Client: The target is a ubiquitin-like domain-containing protein from Clupeocephala.

Target sequence: GGATSFCPINGHTIHLDNDLKTVSAYGLSSGTSVSLLILSRPVPFQVFIKNEKGQTETYDVTEDETVDSLQRKIFNKQRTPGDQQRLIYSGRQLESKKKLKDYDITSGSTIYMTLCLRGG

Starting antibody Fv: VH: QVQLVQSGAEVKKPGSSVKVSCKASGGTLSNAYYHWVRQAPGQGLEWMGEINANFGTTDYNQRFKGRVTITADESTSTAYMELSSLRSEDTAVYYCARERYIGPSPIIAIWGQGTLVTVSS VL: DIVMTQTPLSLSVTPGQPASISCRSSQSLDDGGGYYNLHWYLQKPGQSPQLLIYEVSNRASGVPDRFSGSGSGTDFTLKISRVEAEDVGVYYCMQDSSDSTTFGQGTKLEIK

The predicted pose of the binder on its target:
Amino acid sequence: GGATSFCPINGHTIHLDNDLKTVSAYGLSSGTSVSLLILSRPVPFQVFIKNEKGQTETYDVTEDETVDSLQRKIFNKQRTPGDQQRLIYSGRQLESKKKLKDYDITSGSTIYMTLCLRGG
Amino acid sequence: QVQLVQSGAEVKKPGSSVKVSCKASGGTLSNAYYHWVRQAPGQGLEWMGEINANFGTTDYNQRFKGRVTITADESTSTAYMELSSLRSEDTAVYYCARERYIGPSPIIAIWGQGTLVTVSS
Amino acid sequence: DIVMTQTPLSLSVTPGQPASISCRSSQSLDDGGGYYNLHWYLQKPGQSPQLLIYEVSNRASGVPDRFSGSGSGTDFTLKISRVEAEDVGVYYCMQDSSDSTTFGQGTKLEIK
């Protein structure tokens, strides 16, 4: 289905939101508590965004997340408009419609942000 | 404001090619995606493909891959769409469109006037 | 490709009455960060399309507040609280994901 979410069962989380293949056994077992947790969504990890002032902020992302989704998170924290965000990782400028995994961005990666003139 | 001005209408024979231009004026050119969208008579909008004008990277609707080529010339602020092996079904108005950032988001917001391409024998 | 399905394909509305247009995607439009790149366009007769609503619910500059958008996941709705004569045209939803860009079929709005 097209919906995913996470529901705790015996300390486990079932996520039944968005693009998640979900199997839930919550509350339907008679006397035997068997919980099936299926995670179809990549596990979030942290990256660092270092700006031109040397300030570093931490962002939770997933590898399937797009660059423009990360840019939105940066805007939400720092109010830097997307057209002013130049993101650079391993010497490459990131393209807004590519996924983070396309650049091999992983947990603990530092992405540098420089400002550019507004592009219209 | 950025304006998109497209080349004029064309009449083409089946089997030939057409190249439509889209010149951007009145703004900055960085970090711009250009899109091509067509509309056959009486029909809806059909996305054909896009190009990032800064990087030259393209993405095409698979229905047109192999027949469509999208290019851009940053020095003249002009995007191009070439459609080859034309058929009568390719008769349509061809639009270029450009993204504009609204806050954090690049949104298709600026449209050219459209170019009628008529394919007939 | 993500298929965008609009309903109805045609509306005939008395001026002053509300209108509602549904757009359904074949898969969730979440962009991986909890945001939806779902937009609405209006093509007035003889004109190029124009942006009406972006990212589900945000009105583009100059769009009257009688237009509103809502939805999440795979189901999205455009509403016009009181239709006016200037609202005639064809309304398109469009999704713009990293993997594809697709339009709905369009909904023609007429005044009866």
């Amino acid at each position: 289905g097209g919906a995913t979410s996470f529901c705790p069962i015996n300390g486990h989380t079932i996520h039944l939101d968005n693009d998640l293949k979900t199997v839930s056994a919550y509350g339907l077992s008679s006397g035997t508590s068997v919980s099936l947790l299926i995670l179809s969504r990549p596990v979030p990890f942290q990256v660092f965004i270092k700006n031109e002032k040397g300030q570093t902020e931490t962002y939770d992302v997933t590898e399937d997340e797009t660059v423009d989704s990360l840019q939105r998170k940066i805007f939400n924290k720092q109010r830097t408009p997307g057209d002013q965000q130049r993101l650079i990782y391993s010497g490459r400028q990131l393209e807004s419609k590519k996924k983070l995994k396309d650049y091999d961005i992983t947990s603990g990666s530092t992405i540098y942000m420089t400002l550019c003139l507004r592009g219209g | 404001q950025v304006q998109l001005v497209q080349s004029g209408a064309e009449v083409k024979k089946p089997g030939s090619s057409v190249k439509v231009s889209c010149k951007a004026s009145g703004g900055t050119l960085s970090n711009a995606y250009y899109h091509w969208v067509r509309q056959a008579p009486g029909q809806g909008l059909e996305w054909m493909g896009e190009i990032n004008a800064n990087f030259g990277t393209t993405d095409y609707n698979q229905r047109f891959k192999g027949r469509v080529t999208i290019t851009a010339d940053e020095s003249t602020s002009t995007a191009y769409m070439e459609l080859s092996s034309l058929r009568s079904e390719d008769t349509a108005v061809y639009y270029c469109a450009r993204e504009r950032y609204i806050g954090p988001s690049p949104i298709i917001a600026i449209w050219g006037q459209g170019t009628l391409v008529t394919v007939s024998s | 490709d993500i298929v965008m399905t609009q309903t109805p394909l045609s509306l005939s509305v008395t001026p002053g009455q509300p209108a509602s247009i549904s757009c359904r995607s074949s898969q969730s439009l979440d962009d991986g960060g909890g945001y939806y790149n779902l937009h609405w366009y209006l093509q007035k007769p003889g004109q190029s399309p124009q942006l009406l609503i972006y990212e589900v619910s945000n009105r583009a500059s100059g769009v009257p507040d009688r237009f509103s958008g809502s939805g999440s996941g795979t189901d999205f709705t455009l509403k016009i609280s009181r239709v006016e004569a200037e609202d005639v045209g064809v309304y398109y939803c469009m999704q713009d994901s990293s993997d594809s860009t697709t339009f709905g079929q369009g909904t023609k709005l007429e005044i009866k």

Consultant: None of these binders has been made or tested, so every structure and binding outcome here is a prediction.

Client: The first round swaps heavy Asn31 to Leu, numbering sequentially along each chain. This CDR-H1 asparagine only grazes target Asp83, Gln93 and Cys116. Does that raise, lower or preserve binding?

Consultant: It preserves predicted binding. Leucine finds no lasting contact, although heavy Pro106 settles against target Asp68. The position seems peripheral, and the starting design remains the current lead.

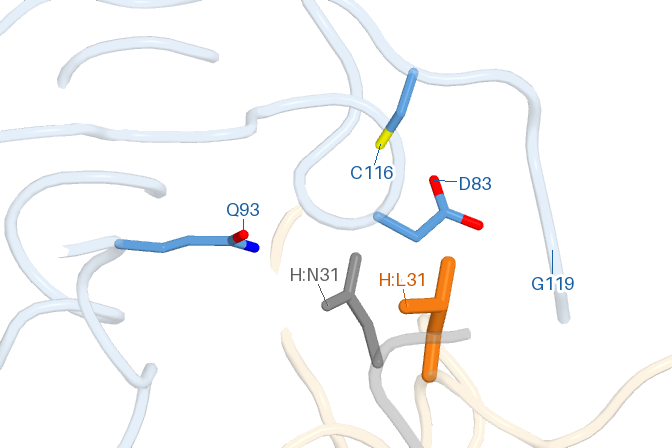
Heavy Asn31 to Leu, with the old side chain gray, the new one orange, and target Asp83, Gln93, Cys116 and Gly119 blue. Dashes in these pictures mark polar contacts in a single prediction; some don't hold up in repeat predictions, and the text doesn't count them.

Client: Next is heavy Ser105 to Asp in CDR-H3, where serine hydrogen-bonds to target Arg72. What is the outcome?

Consultant: Impaired binding is predicted, so serine stays. Aspartate might seem a natural partner for arginine, but no reliable bound arrangement emerges to explain the loss.

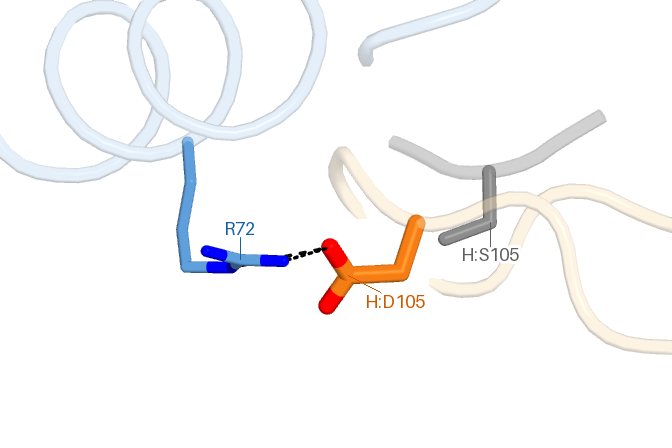
Heavy Ser105 to Asp, with target Arg72.

Client: Light Gly33 in CDR-L1 brushes target Ser69. How does light Gly33 to Asn compare with the current lead?

Consultant: It probably matches it. Asparagine hydrogen-bonds to target Ser69, but heavy Gly103 loses its backbone hydrogen bond with target Gly82, and light Glu55 its salt bridge with target Arg72. These changes may cancel, and the swap is dropped.

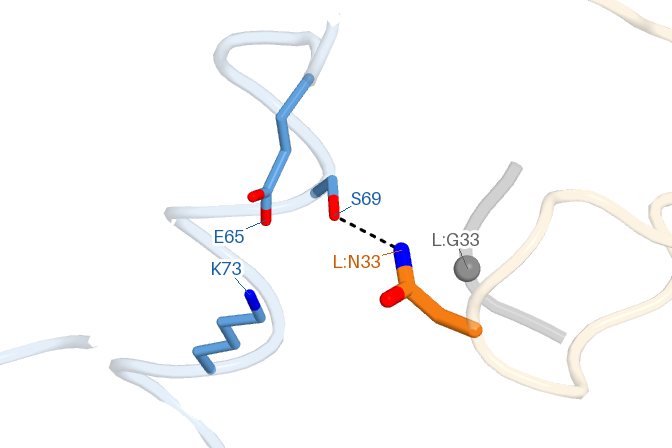
Light Gly33 to Asn, with the earlier binder overlaid on the new pose beside target Glu65, Ser69 and Lys73.

Client: Heavy Tyr101 in CDR-H3 rests against target Gly82 and Asp83. What does heavy Tyr101 to Trp do to binding?

Consultant: It raises predicted binding, giving a new lead. Tryptophan keeps those contacts and also reaches target Asp68 and Gln71. The binder shifts, and heavy Gly103 loses its backbone bond to target Gly82, but the larger ring's coverage of this helical surface likely outweighs that.

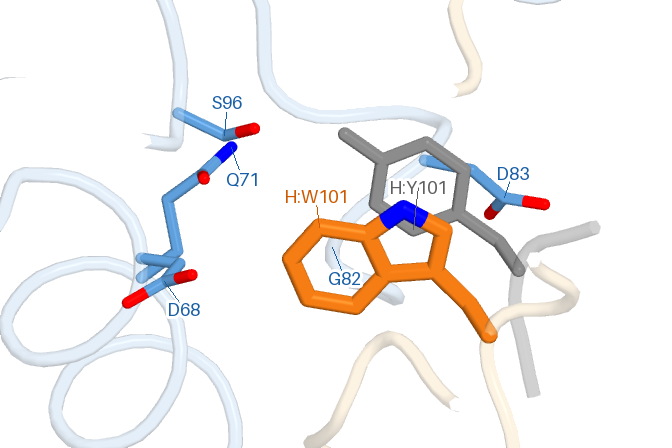
Heavy Tyr101 to Trp, with target Asp68, Gln71, Gly82 and Asp83.

Client: What comes of light Asp30 to Ser? That CDR-L1 aspartate has no stable target contact.

Consultant: Unchanged binding is expected. Serine finds no partner either, which may be why it matters little, though the pose moves and heavy Thr57 stops packing against target Glu95. The current lead keeps aspartate.

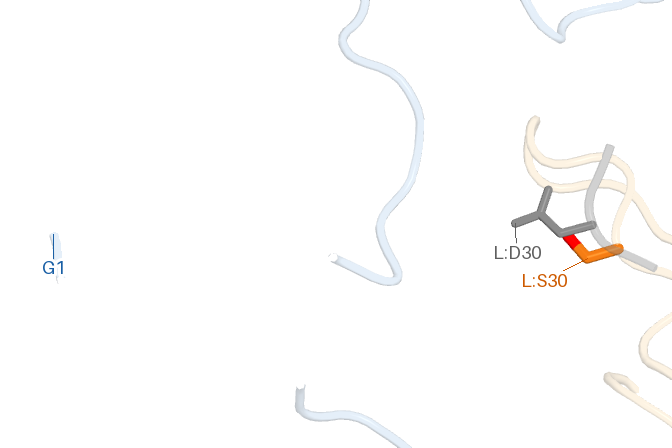
Light Asp30 to Ser, with target Gly1.

Client: Heavy Trp101 now covers target Asp68, Gln71, Gly82 and Asp83. How does heavy Trp101 to Asn compare?

Consultant: It is predicted to underperform the current lead by a wide margin, and the complex cannot be modelled with confidence. A small polar amide presumably cannot replace the ring's broad packing surface. Tryptophan stays.

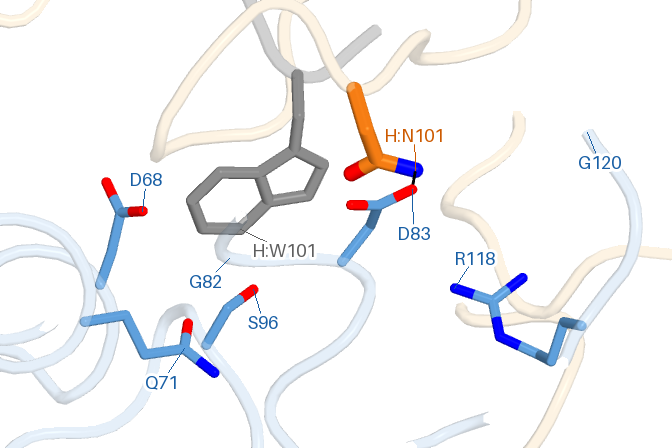
Heavy Trp101 to Asn, with target Asp68, Gln71, Gly82 and Asp83.

Client: Heavy Tyr33 in CDR-H1 lies against target Lys97. Does heavy Tyr33 to Asn raise, lower or preserve binding?

Consultant: It lowers predicted binding and is set aside. There is no dependable pose to inspect, but an aromatic ring can cradle lysine's hydrocarbon stem, and asparagine is probably too small for that.

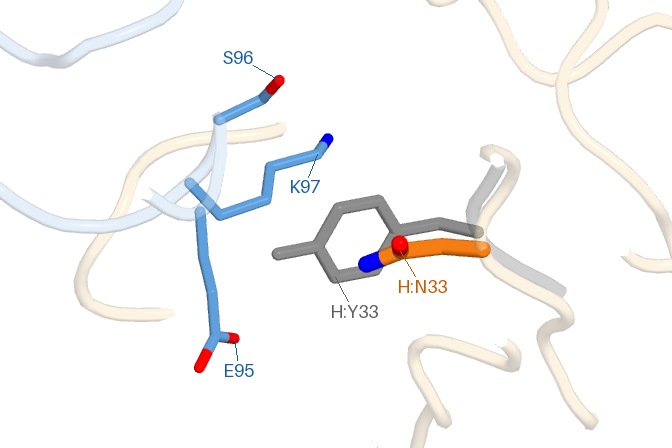
Heavy Tyr33 to Asn, with target Glu95, Ser96 and Lys97.

Client: This round pairs heavy Phe55 to Tyr with heavy Trp101 to Tyr. The CDR-H2 phenylalanine touches target Gln93 and Glu95, while the tryptophan spans target Asp68, Gln71, Gly82 and Asp83. What is the result?

Consultant: Impaired binding is predicted, and neither swap is kept. Heavy Tyr55 retains the packing and adds a hydrogen bond to target Gln93, while heavy Tyr101 no longer reaches target Asp68 or Gln71. The heavy Gly103 backbone bond returns, but light Asp31 sits near the similarly charged target Asp68. The earlier comparison at heavy position 101 makes the smaller ring a suspect, though this round cannot separate the swaps.

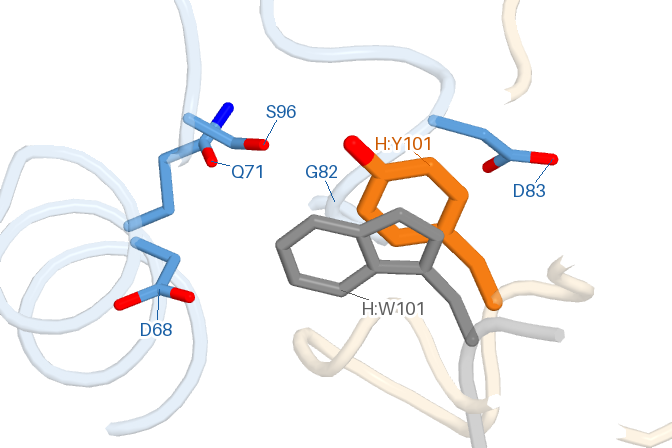
Heavy Trp101 to Tyr, with target Asp68, Gln71, Gly82 and Asp83.

Client: How does heavy Tyr33 to Asp fare, putting an acid where the ring meets target Lys97?

Consultant: It probably underperforms the current lead. Aspartate hardly reaches the lysine, and the binder shifts. The heavy Gly103 backbone bond returns, but light Tyr35 loses a hydrogen bond to target Asn76, and light Asp31 approaches target Asp68. Together with the asparagine result, this suggests that a short side chain cannot replace the ring, even with a complementary charge. Tyrosine stays.

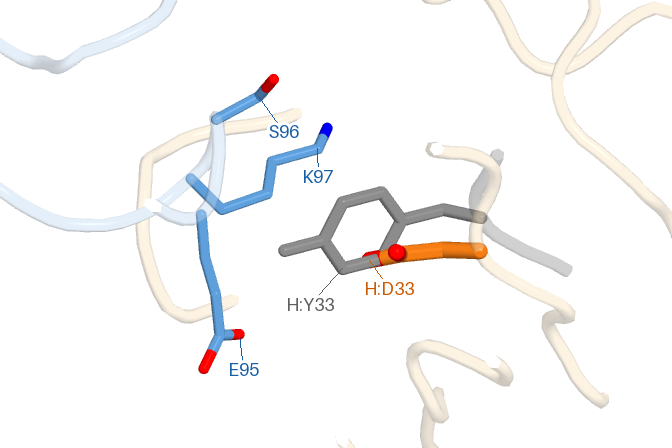
Heavy Tyr33 to Asp, with target Glu95, Ser96 and Lys97.

Client: Now take heavy Pro104 to Met with light Asn37 to Trp. The CDR-H3 proline nestles against target Arg72 and Phe75, and the CDR-L1 asparagine skims that arginine. What does the pair do to binding?

Consultant: It lowers predicted binding, so both are dropped. No trustworthy pose emerges. Losing proline's rigidity or crowding the site with tryptophan could be responsible, but neither can be singled out.

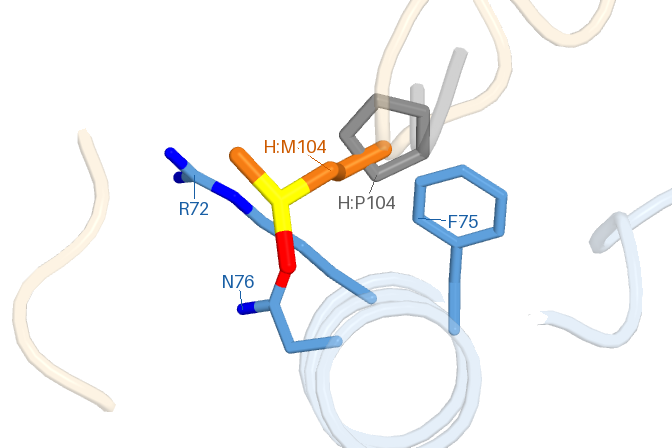
Heavy Pro104 to Met, with target Arg72, Phe75 and Asn76.

Client: Heavy Pro106 in CDR-H3 leans on target Asp68. How would you characterise heavy Pro106 to Arg?

Consultant: Improved binding is predicted, and this becomes the current lead. Arginine forms a salt bridge with target Asp68 and lies along target Lys97, despite their shared positive charge. In the shifted pose, heavy Asn31 and Tyr33 engage target Ser96, and heavy Phe55 meets target Leu94. Salt bridges from heavy Glu99 to target Lys97 and light Asp31 to target Arg72 disappear, as does light Tyr35's bond to target Asn76. The new charge pair and packing apparently more than compensate.

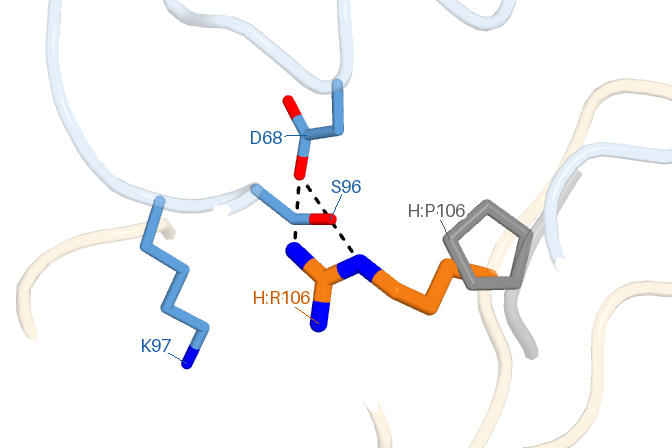
Heavy Pro106 to Arg, with target Asp68, Ser96 and Lys97.

Client: Light Gly33 has no persistent target contact in this lead. How does light Gly33 to Asp compare?

Consultant: It probably outperforms the current lead, and is carried forward. Aspartate makes no lasting contact itself, although heavy Glu99 regains its salt bridge with target Lys97. The effect may be indirect, since local contacts do not explain it.

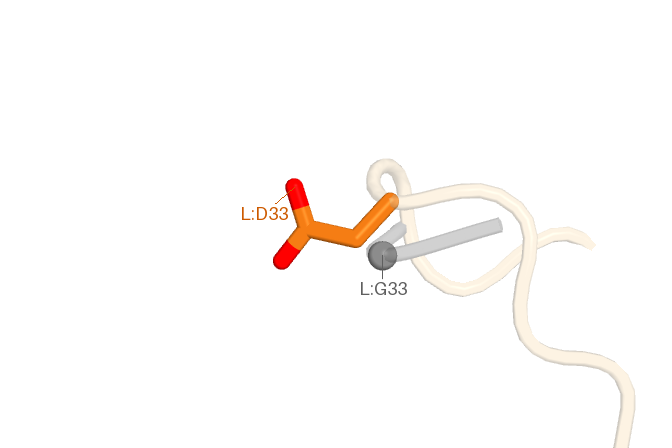
Light Gly33 to Asp, with no target residue near enough to draw.

Client: Does heavy Trp101 to Gln raise, lower or preserve binding? The ring still sits over target Asp68, Gln71, Gly82 and Asp83.

Consultant: It lowers predicted binding, so tryptophan remains. Glutamine touches target Pro81, Gly82 and Asp83, bonding to the Asp83 backbone, but leaves target Asp68 and Gln71. As the binder moves, heavy Arg106 gains hydrogen bonds, while heavy Ser30 and Asn31 lose contacts along target Gln93 to Glu95. Added polar bonds seem a poor substitute for the ring.

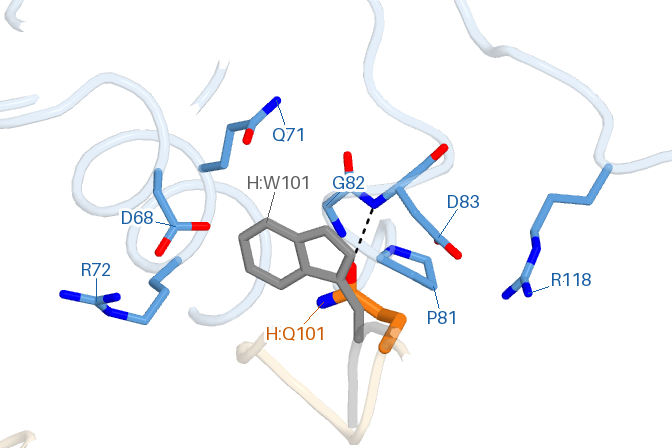
Heavy Trp101 to Gln, with target Asp68, Gln71, Pro81, Gly82 and Asp83.

Client: And what is the outcome of heavy Trp101 to Arg, against that same patch?

Consultant: Severely impaired binding is predicted, and the lead is unchanged. Arginine makes a salt bridge with target Asp68, hydrogen-bonds to target Gln71, and touches target Gly82 and Asp83. Yet the pose shifts, and heavy Ser30 and Asn31 again lose their contacts. That hardly explains so large a drop, but shape may matter more here than charge.

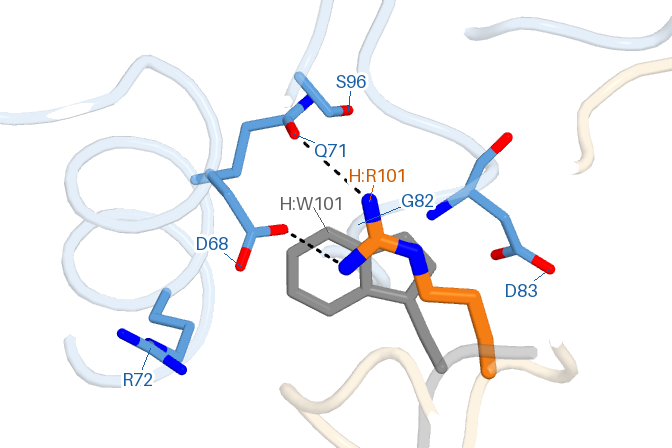
Heavy Trp101 to Arg, with target Asp68, Gln71, Gly82 and Asp83.

Client: This round combines heavy Asn54 to Leu in CDR-H2 with light Val56 to Ala in CDR-L2. Neither original residue consistently touches the target. How does it compare?

Consultant: It probably outperforms the current lead, and both swaps are kept. Heavy Leu54 just brushes target Gln93, and light Ala56 has no regular partner. Heavy Tyr33 gains packing and a hydrogen bond with target Glu95, and heavy Arg106 meets target Ser96, while heavy Ser30 and Asn31 lose contacts with that loop. A subtle resettling may help, but neither swap can take the credit alone.

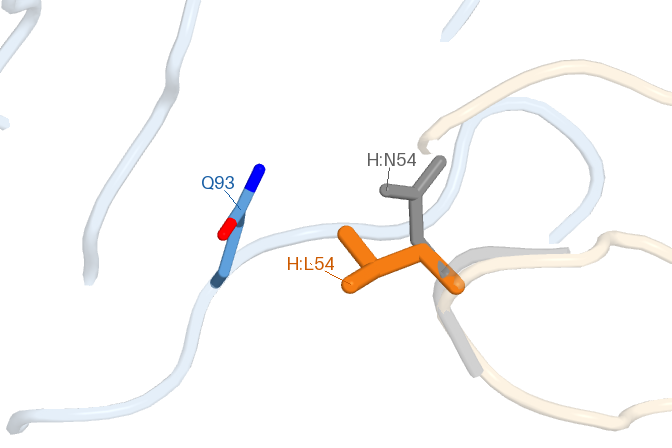
Heavy Asn54 to Leu, with target Gln93.

Client: Heavy Ile108 in CDR-H3 has no sustained target contact. What does heavy Ile108 to Val do to binding?

Consultant: It preserves predicted binding. Valine also stays out of contact, so trimming a carbon likely changes little. The lead keeps isoleucine.

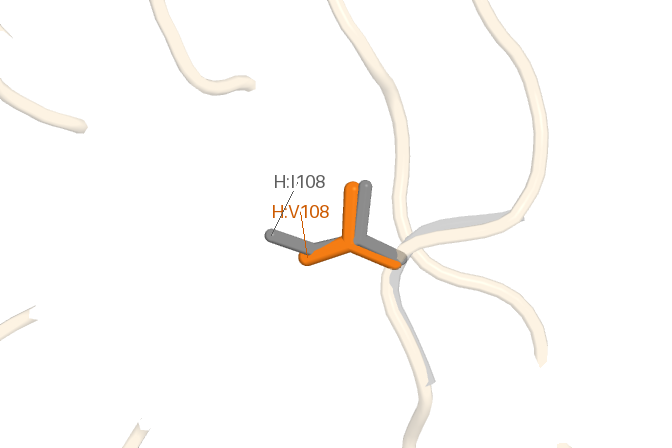
Heavy Ile108 to Val, with no target residue close enough to show.

Client: What results from heavy Thr28 to Ser? This CDR-H1 threonine now lacks a stable target contact.

Consultant: Unchanged binding is expected. Serine only grazes target Gly120, at a chain end probably too mobile to offer much grip. Threonine stays.

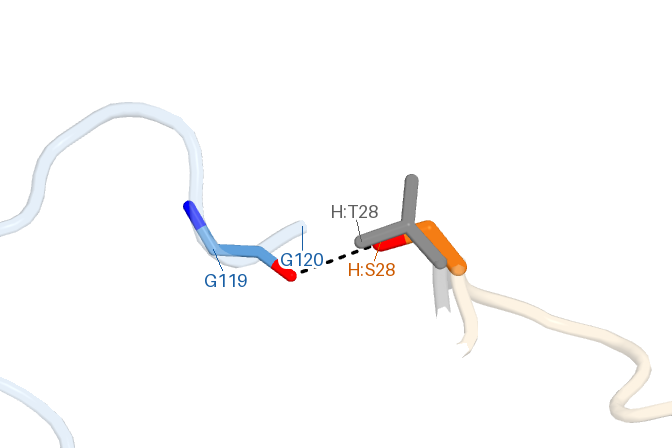
Heavy Thr28 to Ser, with target Gly119 and Gly120.

Client: Which design comes out best overall?

Consultant: The one carrying heavy Asn54 to Leu, Tyr101 to Trp and Pro106 to Arg, plus light Gly33 to Asp and Val56 to Ala. It is predicted to bind far better than the start, with a confidently modelled interface.

Its sequence is: VH: QVQLVQSGAEVKKPGSSVKVSCKASGGTLSNAYYHWVRQAPGQGLEWMGEINALFGTTDYNQRFKGRVTITADESTSTAYMELSSLRSEDTAVYYCARERWIGPSRIIAIWGQGTLVTVSS VL: DIVMTQTPLSLSVTPGQPASISCRSSQSLDDGDGYYNLHWYLQKPGQSPQLLIYEASNRASGVPDRFSGSGSGTDFTLKISRVEAEDVGVYYCMQDSSDSTTFGQGTKLEIK

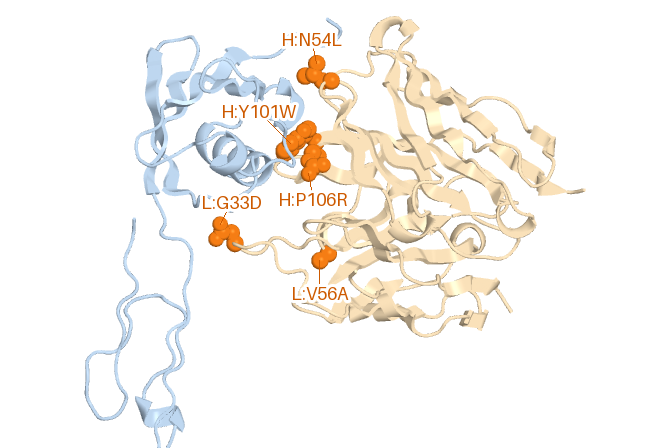
The final complex, with the target pale blue, the binder pale orange, and side chains that differ from the start as orange spheres.

Client: What does this target want from a binder?

Consultant: On the target's helical surface, the predictions favor a broad aromatic ring, heavy Trp101, over target Asp68, Gln71, Gly82 and Asp83, with a long positive side chain, heavy Arg106, pairing with that Asp68. Heavy Pro104 fits against target Arg72 and Phe75. Light Asp31 supplies an opposite charge for that arginine, while light Tyr35 lies against it and hydrogen-bonds to target Asn76.

Along the target loop from Gln93 to Lys97, they favor rings backed by polar partners. Heavy Tyr33 and Phe55 provide packing, heavy Asn52 and Thr57 meet target Glu95, and heavy Glu50 forms a salt bridge with target Lys97.

They argue against smaller or charged replacements for heavy Trp101, short polar residues at heavy position 33, aspartate at heavy position 105, and heavy Met104 combined with light Trp37. Swaps outside the direct contacts can help, but the predictions favor keeping a well-placed ring over trading it for a tempting opposite charge.